# A nanobody against GEP4, side chain by side chain

A loop proline, offering a nonpolar ring amid charged helical residues, marks this site on the fungal mitochondrial phosphatidylglycerophosphatase GEP4. The binder was a 124-residue nanobody. All structures here were computed, so every effect on binding is a prediction rather than a measurement.

Target sequence: MNISGTLNTLRLLYNPSLCKPSLVVPTFNDLPIPIHDSIKAVVLDKDNCIAFPHDDKIWPDYLQHWETLRSKYSNKALLIVSNTAGSNSDKDYSQAKLLEDKTGIPVLRHSTKKPGCHNEILDYFYRNKTITNPKEVAVVGDRLFTDILMANLMGSYGVWIRDGVKVSANPLSKFEKKLYNFLGF

Starting nanobody: DVQLVESGGGLVQPGGSLRLSCAASGFTFSNSGMGWFRQAPGKEREFIGAISGSGSSIYYAVSEKGRFTISRDNSKNTLYLQMNSLRPEDTAVYYCAADDFSVAWTEESDYDYWGQGTLVTVSS

Predicted structure:
């Protein structure tokens, strides 16, 4: 179990609005580009967001939209954040390096898993002078309890990829969809 | 401390060849994408080519038209630039550059670390 995910998920018991996305789209192909006028940097989840689960390449049907995104956001404004690639479980960062080769954008090296790595994400964009405040970051991912929770903890723009490449059979993902509908977002 | 040291420059006649080396220290070389740039007198720094950390992705400036080859040896922490069919307009200071990510960047502003350069003079 993800300790960062567990501790931050407990916050939802007291503040369920932390899982409220700023934008909901069915798939990556439905992501508006530009995402929003205020956005200068984009954090991307890998699995079931831009790639088939456990794959390191951009899902073939998304390639055109991917190129459109890269043309709008350049110079280190795009960053992949994965709880596997670039994490402390990624030996010698071999997964991060492969993913960078396949996607052409950087993968964050981080010690805390999503949703708890939000300070490491902001530090990256501040060091590169890509942003001046967290409102300029969009977080695009398929999970409410990691990606969207992280976006809200950061004070950033959360984009929830509701369906992804493959509709998830994961019980937590199913629960997230039920919770979203229940809360009437 | 990150250090990048270029070598192999010198005087060469038109049509000749040179191999430049860039010795890297102070970081995990295989985690870093690398680039080659050059600056002729009175000109802005110009992109030559870039190579990813693994070496699997390599990009060249269109203007080089196959005369230059970038390679790396991660076991020796060394980046190479093989230059063939050299011309007087190739006269410049040649720089290697590195970044913290294994991406082959094509823009000067994407690289955080730079060598001091090595002079290549192509003249009869």
């Amino acid at each position: 179990m993800n300790i960062s995910g567990t501790l931050n998920t407990l916050r939802l018991l007291y503040n369920p609005s932390l899982c409220k996305p700023s934008l909901v789209v069915p798939t990556f192909n439905d992501l508006p580009i530009p995402i929003h006028d205020s956005i200068k940097a984009v954090v991307l989840d890998k699995d079931n967001c831009i790639a088939f689960p456990h794959d390191d390449k951009i899902w073939p049907d998304y390639l055109q939209h991917w190129e459109t995104l890269r043309s709008k956001y350049s110079n280190k404004a795009l960053l992949i954040v994965s709880n596997t690639a670039g994490s402390n479980s990624d030996k010698d960062y071999s997964q991060a390096k492969l993913l960078e080769d396949k996607t052409g954008i950087p993968v964050l090296r981080h010690s805390t898993k999503k949703p708890g790595c939000h300070n490491e994400i902001l530090d990256y964009f501040y060091r590169n002078k890509t942003i001046t405040n967290p409102k300029e970051v969009a977080v695009v991912g398929d999970r409410l309890f990691t990606d969207i929770l992280m976006a809200n903890l950061m004070g950033s723009y959360g984009v929830w990829i509701r369906d992804g490449v493959k509709v998830s059979a994961n019980p937590l993902s199913k629960f997230e969809k039920k919770l979203y509908n229940f809360l009437g977002f | 401390d990150v250090q990048l040291v270029e070598s192999g420059g010198g005087l060469v006649q038109p049509g000749g060849s040179l191999r430049l080396s860039c010795a890297a220290s102070g970081f995990t070389f295989s985690n870093s994408g690398m680039g080659w740039f050059r600056q002729a007198p009175g000109k802005e720094r110009e992109f030559i080519g870039a190579i990813s950390g693994s070496g699997s992705s390599i990009y060249y400036a269109v203007s080089e038209k196959g005369r230059f080859t970038i390679s790396r040896d991660n076991s020796k922490n060394t980046l190479y630039l093989q230059m063939n069919s050299l011309r007087p307009e190739d006269t410049a200071v040649y720089y290697c550059a590195a970044d913290d990510f294994s991406v082959a960047w094509t823009e000067e502003s994407d690289y955080d670390y730079w060598g001091q350069g090595t002079l290549v003079t192509v003249s009869s």

Numbering runs sequentially along each chain, with no antibody scheme. At the start, the binder's CDR3 loop lay against that proline, target P106, and reached target K76. CDR2 faced target D101, and CDR1 met target K97.

## CDR2 and the helical aspartate

The first mutant carried S56->I, replacing a CDR2 serine that hydrogen-bonded to target D101. Predicted binding went up relative to the start, and the edit was kept. The isoleucine only grazed D101, but binder S57 now hydrogen-bonded to it, while binder W105 and D110 gained contacts with target N75. The benefit may therefore have been indirect.

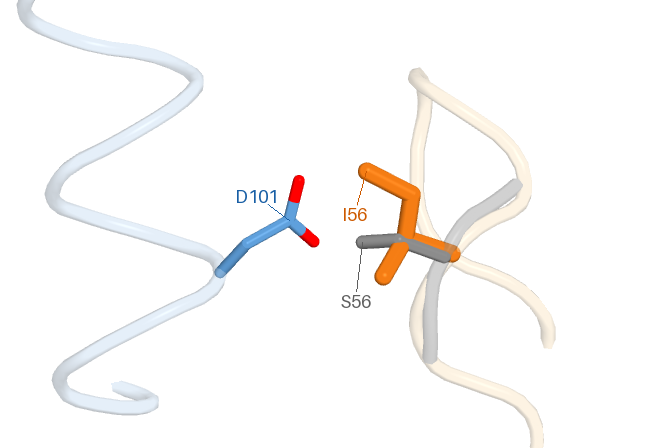
Binder edit S56->I beside target D101, with the old side chain gray, the new one orange and target residues blue. Here and below, any dashes link polar atoms that lie close in one sampled model; the text follows the consensus of the predictions, so the two can differ.

## CDR3 around the proline

Binder V103 rested against target E100, G104 and I105. Were the binder to take on V103->T, the predicted result would be a large loss of binding. The mutant could not be placed reliably on the target. Threonine nearly matches valine in shape, so the likely cost was burying a hydroxyl where a methyl had been.

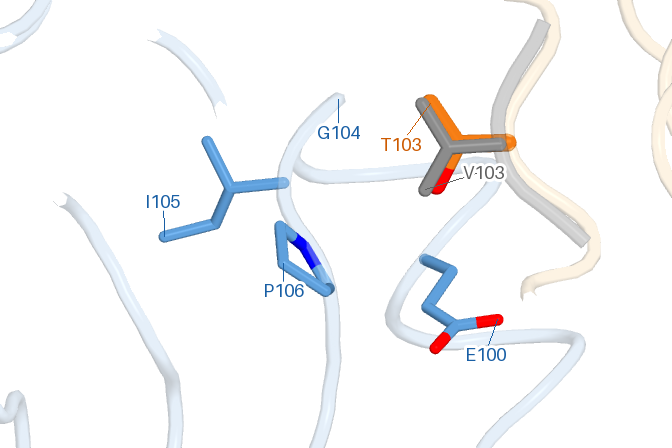
V103->T with target E100, G104, I105 and P106.

D112->A removed the CDR3 carboxylate that formed a salt bridge with target K76. Introducing it sharply lowered predicted affinity. No dependable binding arrangement emerged, suggesting that this charge helped to position the loop.

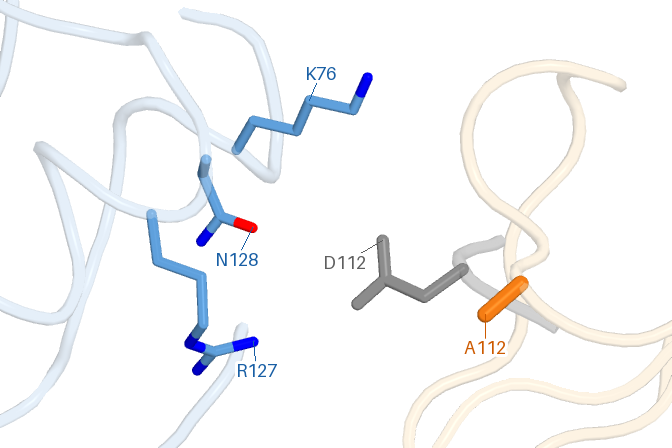
D112->A with target K76, R127 and N128.

S102->T added a methyl to a binder serine that touched target K97 and made a backbone hydrogen bond to target E100. Modelled binding fell far below that of the best design so far. Threonine kept those contacts and added a hydrogen bond to E100, but binder S57 lost its bond to target D101. Branching close to the backbone may have shifted the fit.

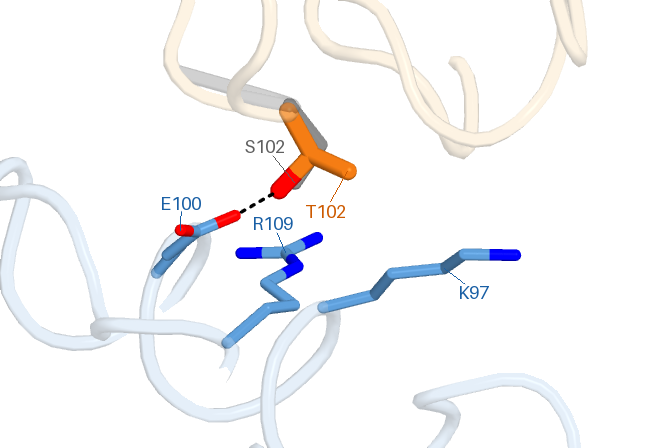
S102->T with target K97, E100 and R109.

Binder W105 lay across target N75, K76 and P106. With W105->R, the expected result was a severe loss of binding. The model found no convincing placement. Arginine probably could not replace the broad indole surface, and it brought positive charge toward a target lysine.

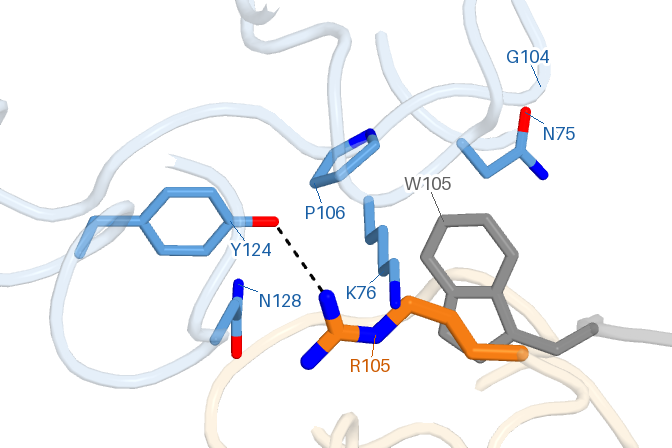
W105->R with target N75, K76 and P106.

S102->Q lengthened the binder side chain next to target K97 and E100. This edit lowered predicted affinity. Glutamine touched both residues and hydrogen-bonded to the K97 backbone, but the backbone bond to E100 disappeared, as did the contact of binder F101 with E100. The longer chain may have crowded its neighbor.

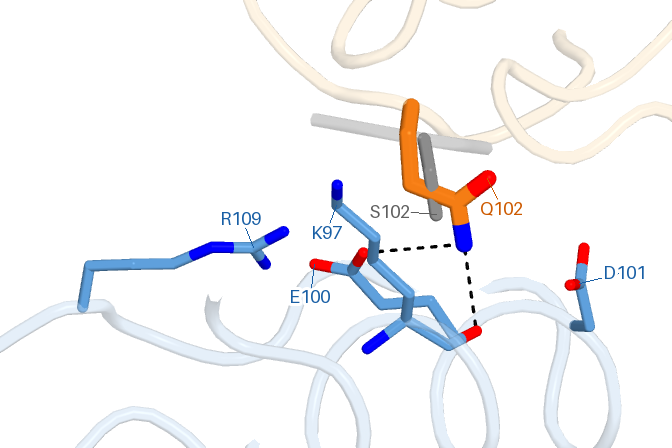
S102->Q with target K97, E100, D101 and R109.

F101->Y added a hydroxyl to the binder ring that, in the best design so far, contacted target E100, P106, V107 and Y124. Computed binding rose, and the edit was carried forward with S56->I. Tyrosine traded E100 for target R109 while keeping the other contacts, and binder V103 now reached P106. A polar tip plausibly suited the nearby arginine while preserving aromatic packing against the proline.

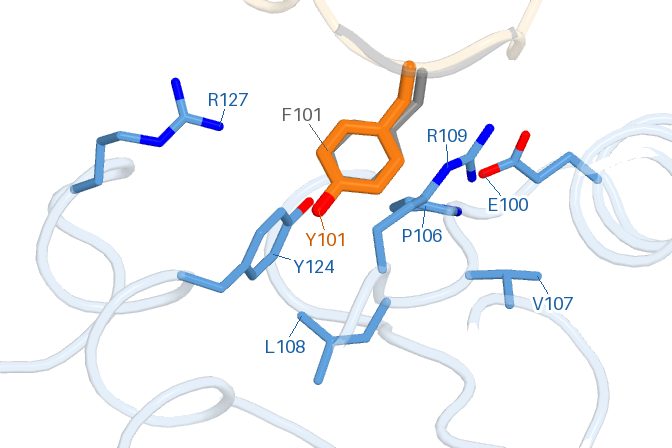
F101->Y with target E100, P106, V107, R109 and Y124.

Binder D99 formed a salt bridge with target K76. Were the binder to adopt D99->S, it would be expected to bind less well. Serine found no lasting partner, and packing was lost between binder I56 and target D101, binder V103 and target P106, and binder W105 and target K76. The salt bridge seemed to steady the wider interface.

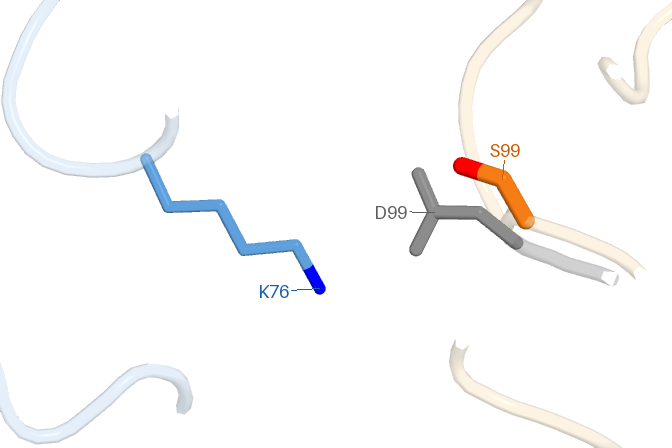
D99->S with target K76.

Y101->L took away the binder ring lying against target P106, V107, R109 and Y124. Introducing leucine greatly reduced predicted affinity, and no trustworthy complex emerged. Since phenylalanine and tyrosine both fitted here, the position probably needed a flat aromatic face as well as hydrophobicity.

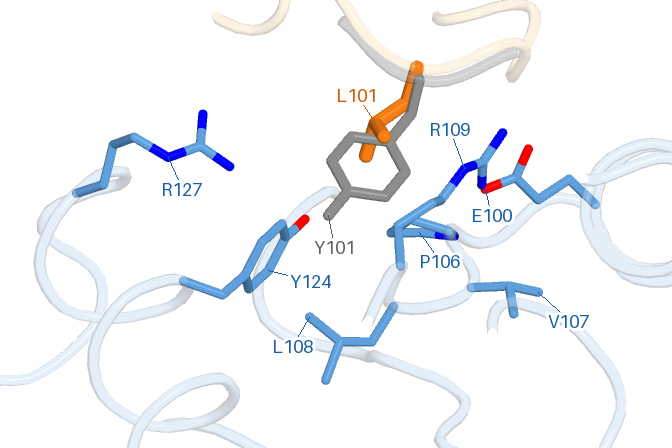
Y101->L with target P106, V107, R109 and Y124.

S102->Q was then tried next to binder Y101, in a design where the serine leaned on target K97. Predicted binding dropped below that of the best design so far. Glutamine contacted target K97 and E100, hydrogen-bonding to E100 and to the K97 backbone. However, binder Y101 lost target V107, and binder V103 lost target G104. Extra bulk here again seemed to cost contacts elsewhere.

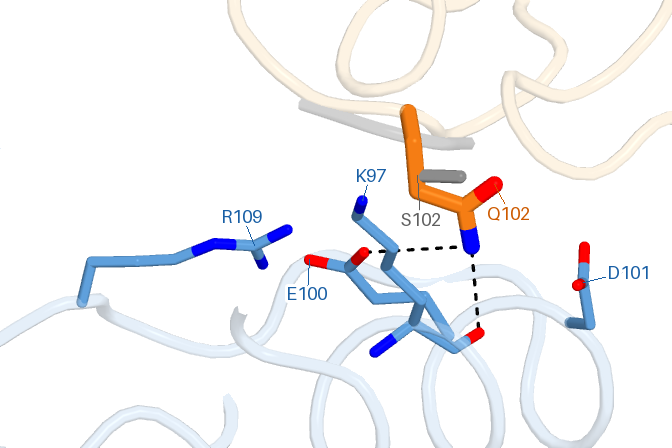
S102->Q among target K97, E100, D101 and R109.

Binder V103 now nestled against target E100, G104, I105 and P106. With V103->D, the computed result was a steep loss of binding. The mutant had no well-defined position on the target. A carboxylate is costly to strip of water, and target E100 may also have repelled it.

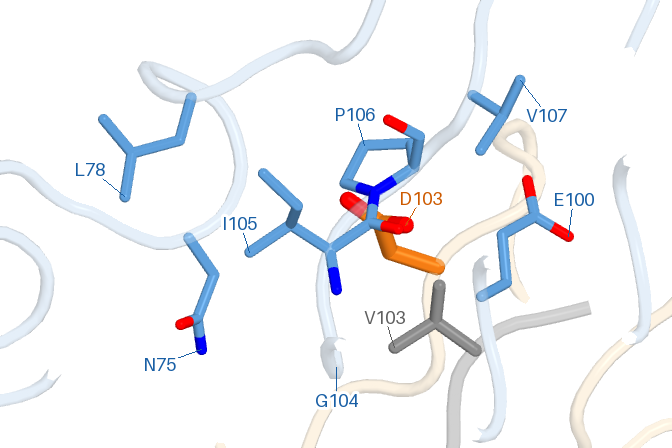
V103->D laid onto the earlier design's pose, with target E100, G104, I105 and P106.

## CDR1 and the helical lysine

N31->D put a charge on the CDR1 residue that hydrogen-bonded to target K97. The edit left predicted affinity about the same and was not kept. Aspartate formed a salt bridge with K97, but the added attraction may have been offset by the cost of displacing water.

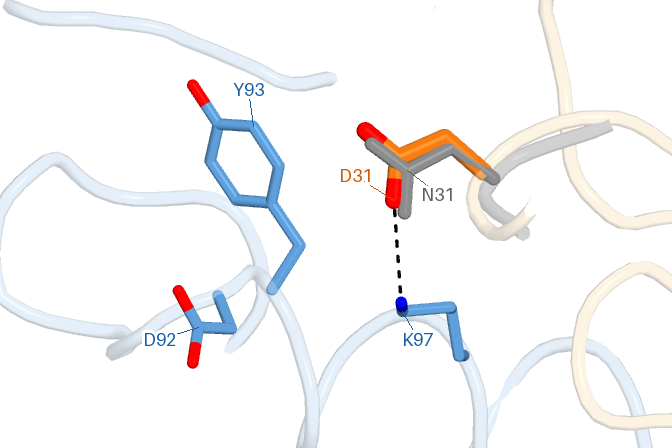
N31->D with target D92, Y93 and K97.

## Across the CDR3 and CDR2 contacts

V103->M placed a longer nonpolar chain where the binder's valine met target E100, G104, I105 and P106. Modelled binding went down against the best design so far. Methionine touched the same residues, so the contacts did not explain the loss. Ordering its flexible chain may have carried a cost.

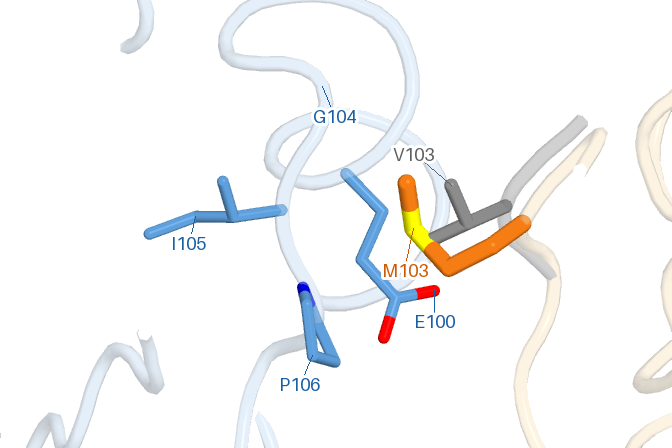
V103->M with target E100, G104, I105 and P106.

In CDR2, binder S52 hydrogen-bonded to target D101. Were the binder to take on S52->N, predicted binding would be much weaker. Asparagine kept that bond, and binder N31 and S102 gained contacts with target K97 and D101, respectively. Yet binder I56 and S57 both let go of D101, and binder D110 lost its hydrogen bond to target N75. The larger amide probably disturbed the close fit of CDR2.

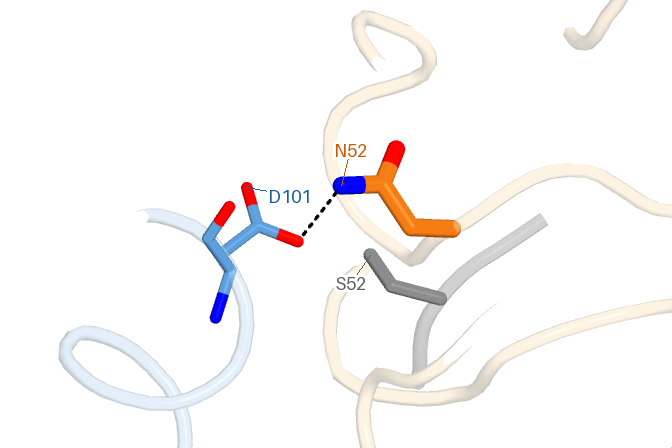
S52->N with target D101.

V103->A trimmed the binder side chain facing target E100, G104, I105 and P106. Introducing alanine cut predicted affinity sharply and left the binder's placement uncertain. A lone methyl was presumably too small to fill the space.

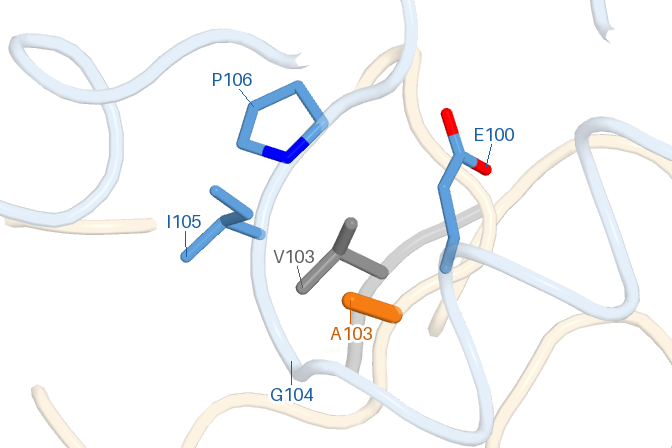
V103->A with target E100, G104, I105 and P106.

W105->Q put a neutral amide in place of the binder indole covering target N75, K76 and P106. Computed binding was far below that of the best design so far, and the model settled on no reliable complex. Because glutamine and arginine both fared badly, losing the large ring was a likelier explanation than charge alone.

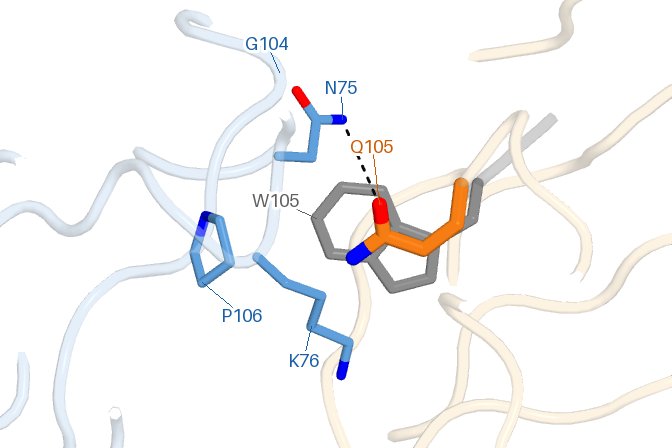
W105->Q with target N75, K76, G104 and P106.

In the model of the best design so far, binder D112 paired with target R127, rather than with K76 as earlier. With D112->E, the predicted result was essentially no change in binding, so aspartate stayed. Glutamate held the R127 salt bridge, although binder V103 lost target G104 and binder D110 lost its hydrogen bond to target N75. Taken with the alanine mutant, this suggested that charge mattered more than length.

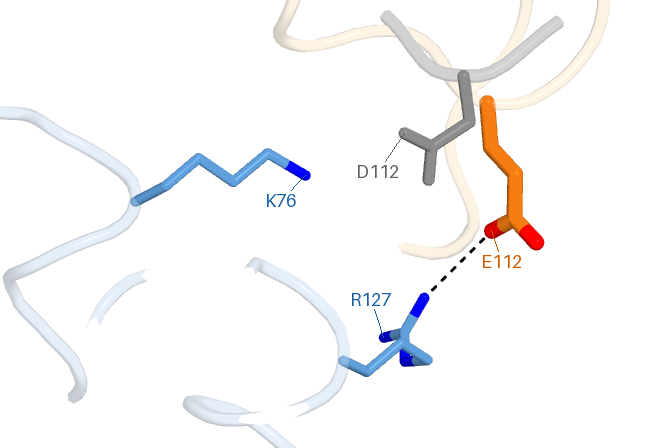
D112->E with target K76 and R127.

S54->T added a methyl to a CDR2 serine that hydrogen-bonded to target D101. Introducing it raised predicted affinity, and the edit was kept. Threonine preserved the bond and also rested against target K97, though binder V103 lost touch with target G104. The methyl probably found useful packing along the lysine's hydrocarbon stem.

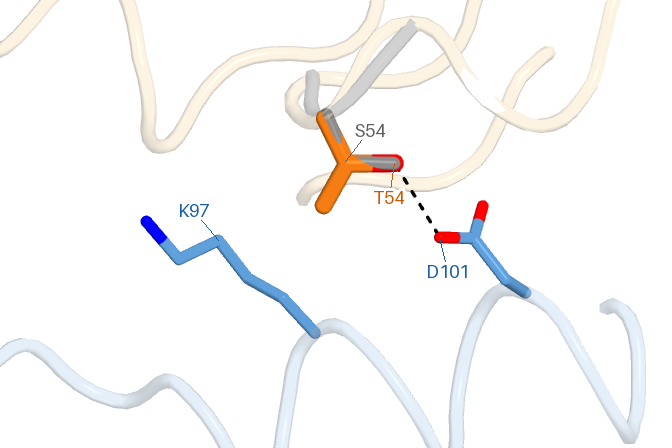
S54->T with target K97 and D101.

## The interface as a whole

The best design overall carried S54->T/S56->I/F101->Y. It was predicted to bind far better than the start, and its interface was modelled with confidence.

Final nanobody: DVQLVESGGGLVQPGGSLRLSCAASGFTFSNSGMGWFRQAPGKEREFIGAISGTGISIYYAVSEKGRFTISRDNSKNTLYLQMNSLRPEDTAVYYCAADDYSVAWTEESDYDYWGQGTLVTVSS

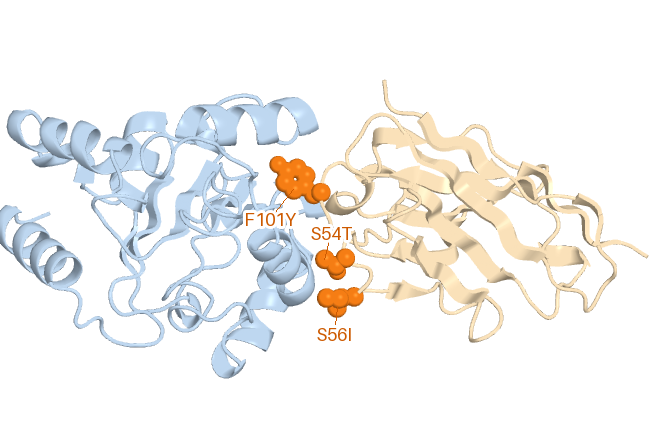
The final complex, with the target pale blue, the binder pale orange and the side chains that differ from the start as orange spheres.

Around target P106, the predictions favor close packing by CDR3: an aromatic ring at binder position 101, preferably tyrosine, a compact nonpolar valine at 103, and tryptophan at 105. They also favor acidic side chains at binder positions 99 and 112 facing target K76, with 112 able to pair with target R127 instead.

Around target D101, they favor small hydroxyl-bearing residues in the binder, namely S52, T54 and S57, with isoleucine at 56. Binder position 31 accepts either asparagine or aspartate opposite target K97.

The predictions argue against removing the binder's rings at 101 and 105, neutralizing 99 or 112, making 103 polar, smaller or longer, and enlarging the serines at 52 and 102. At those serines, larger residues made new contacts but lost others, and predicted binding fell each time.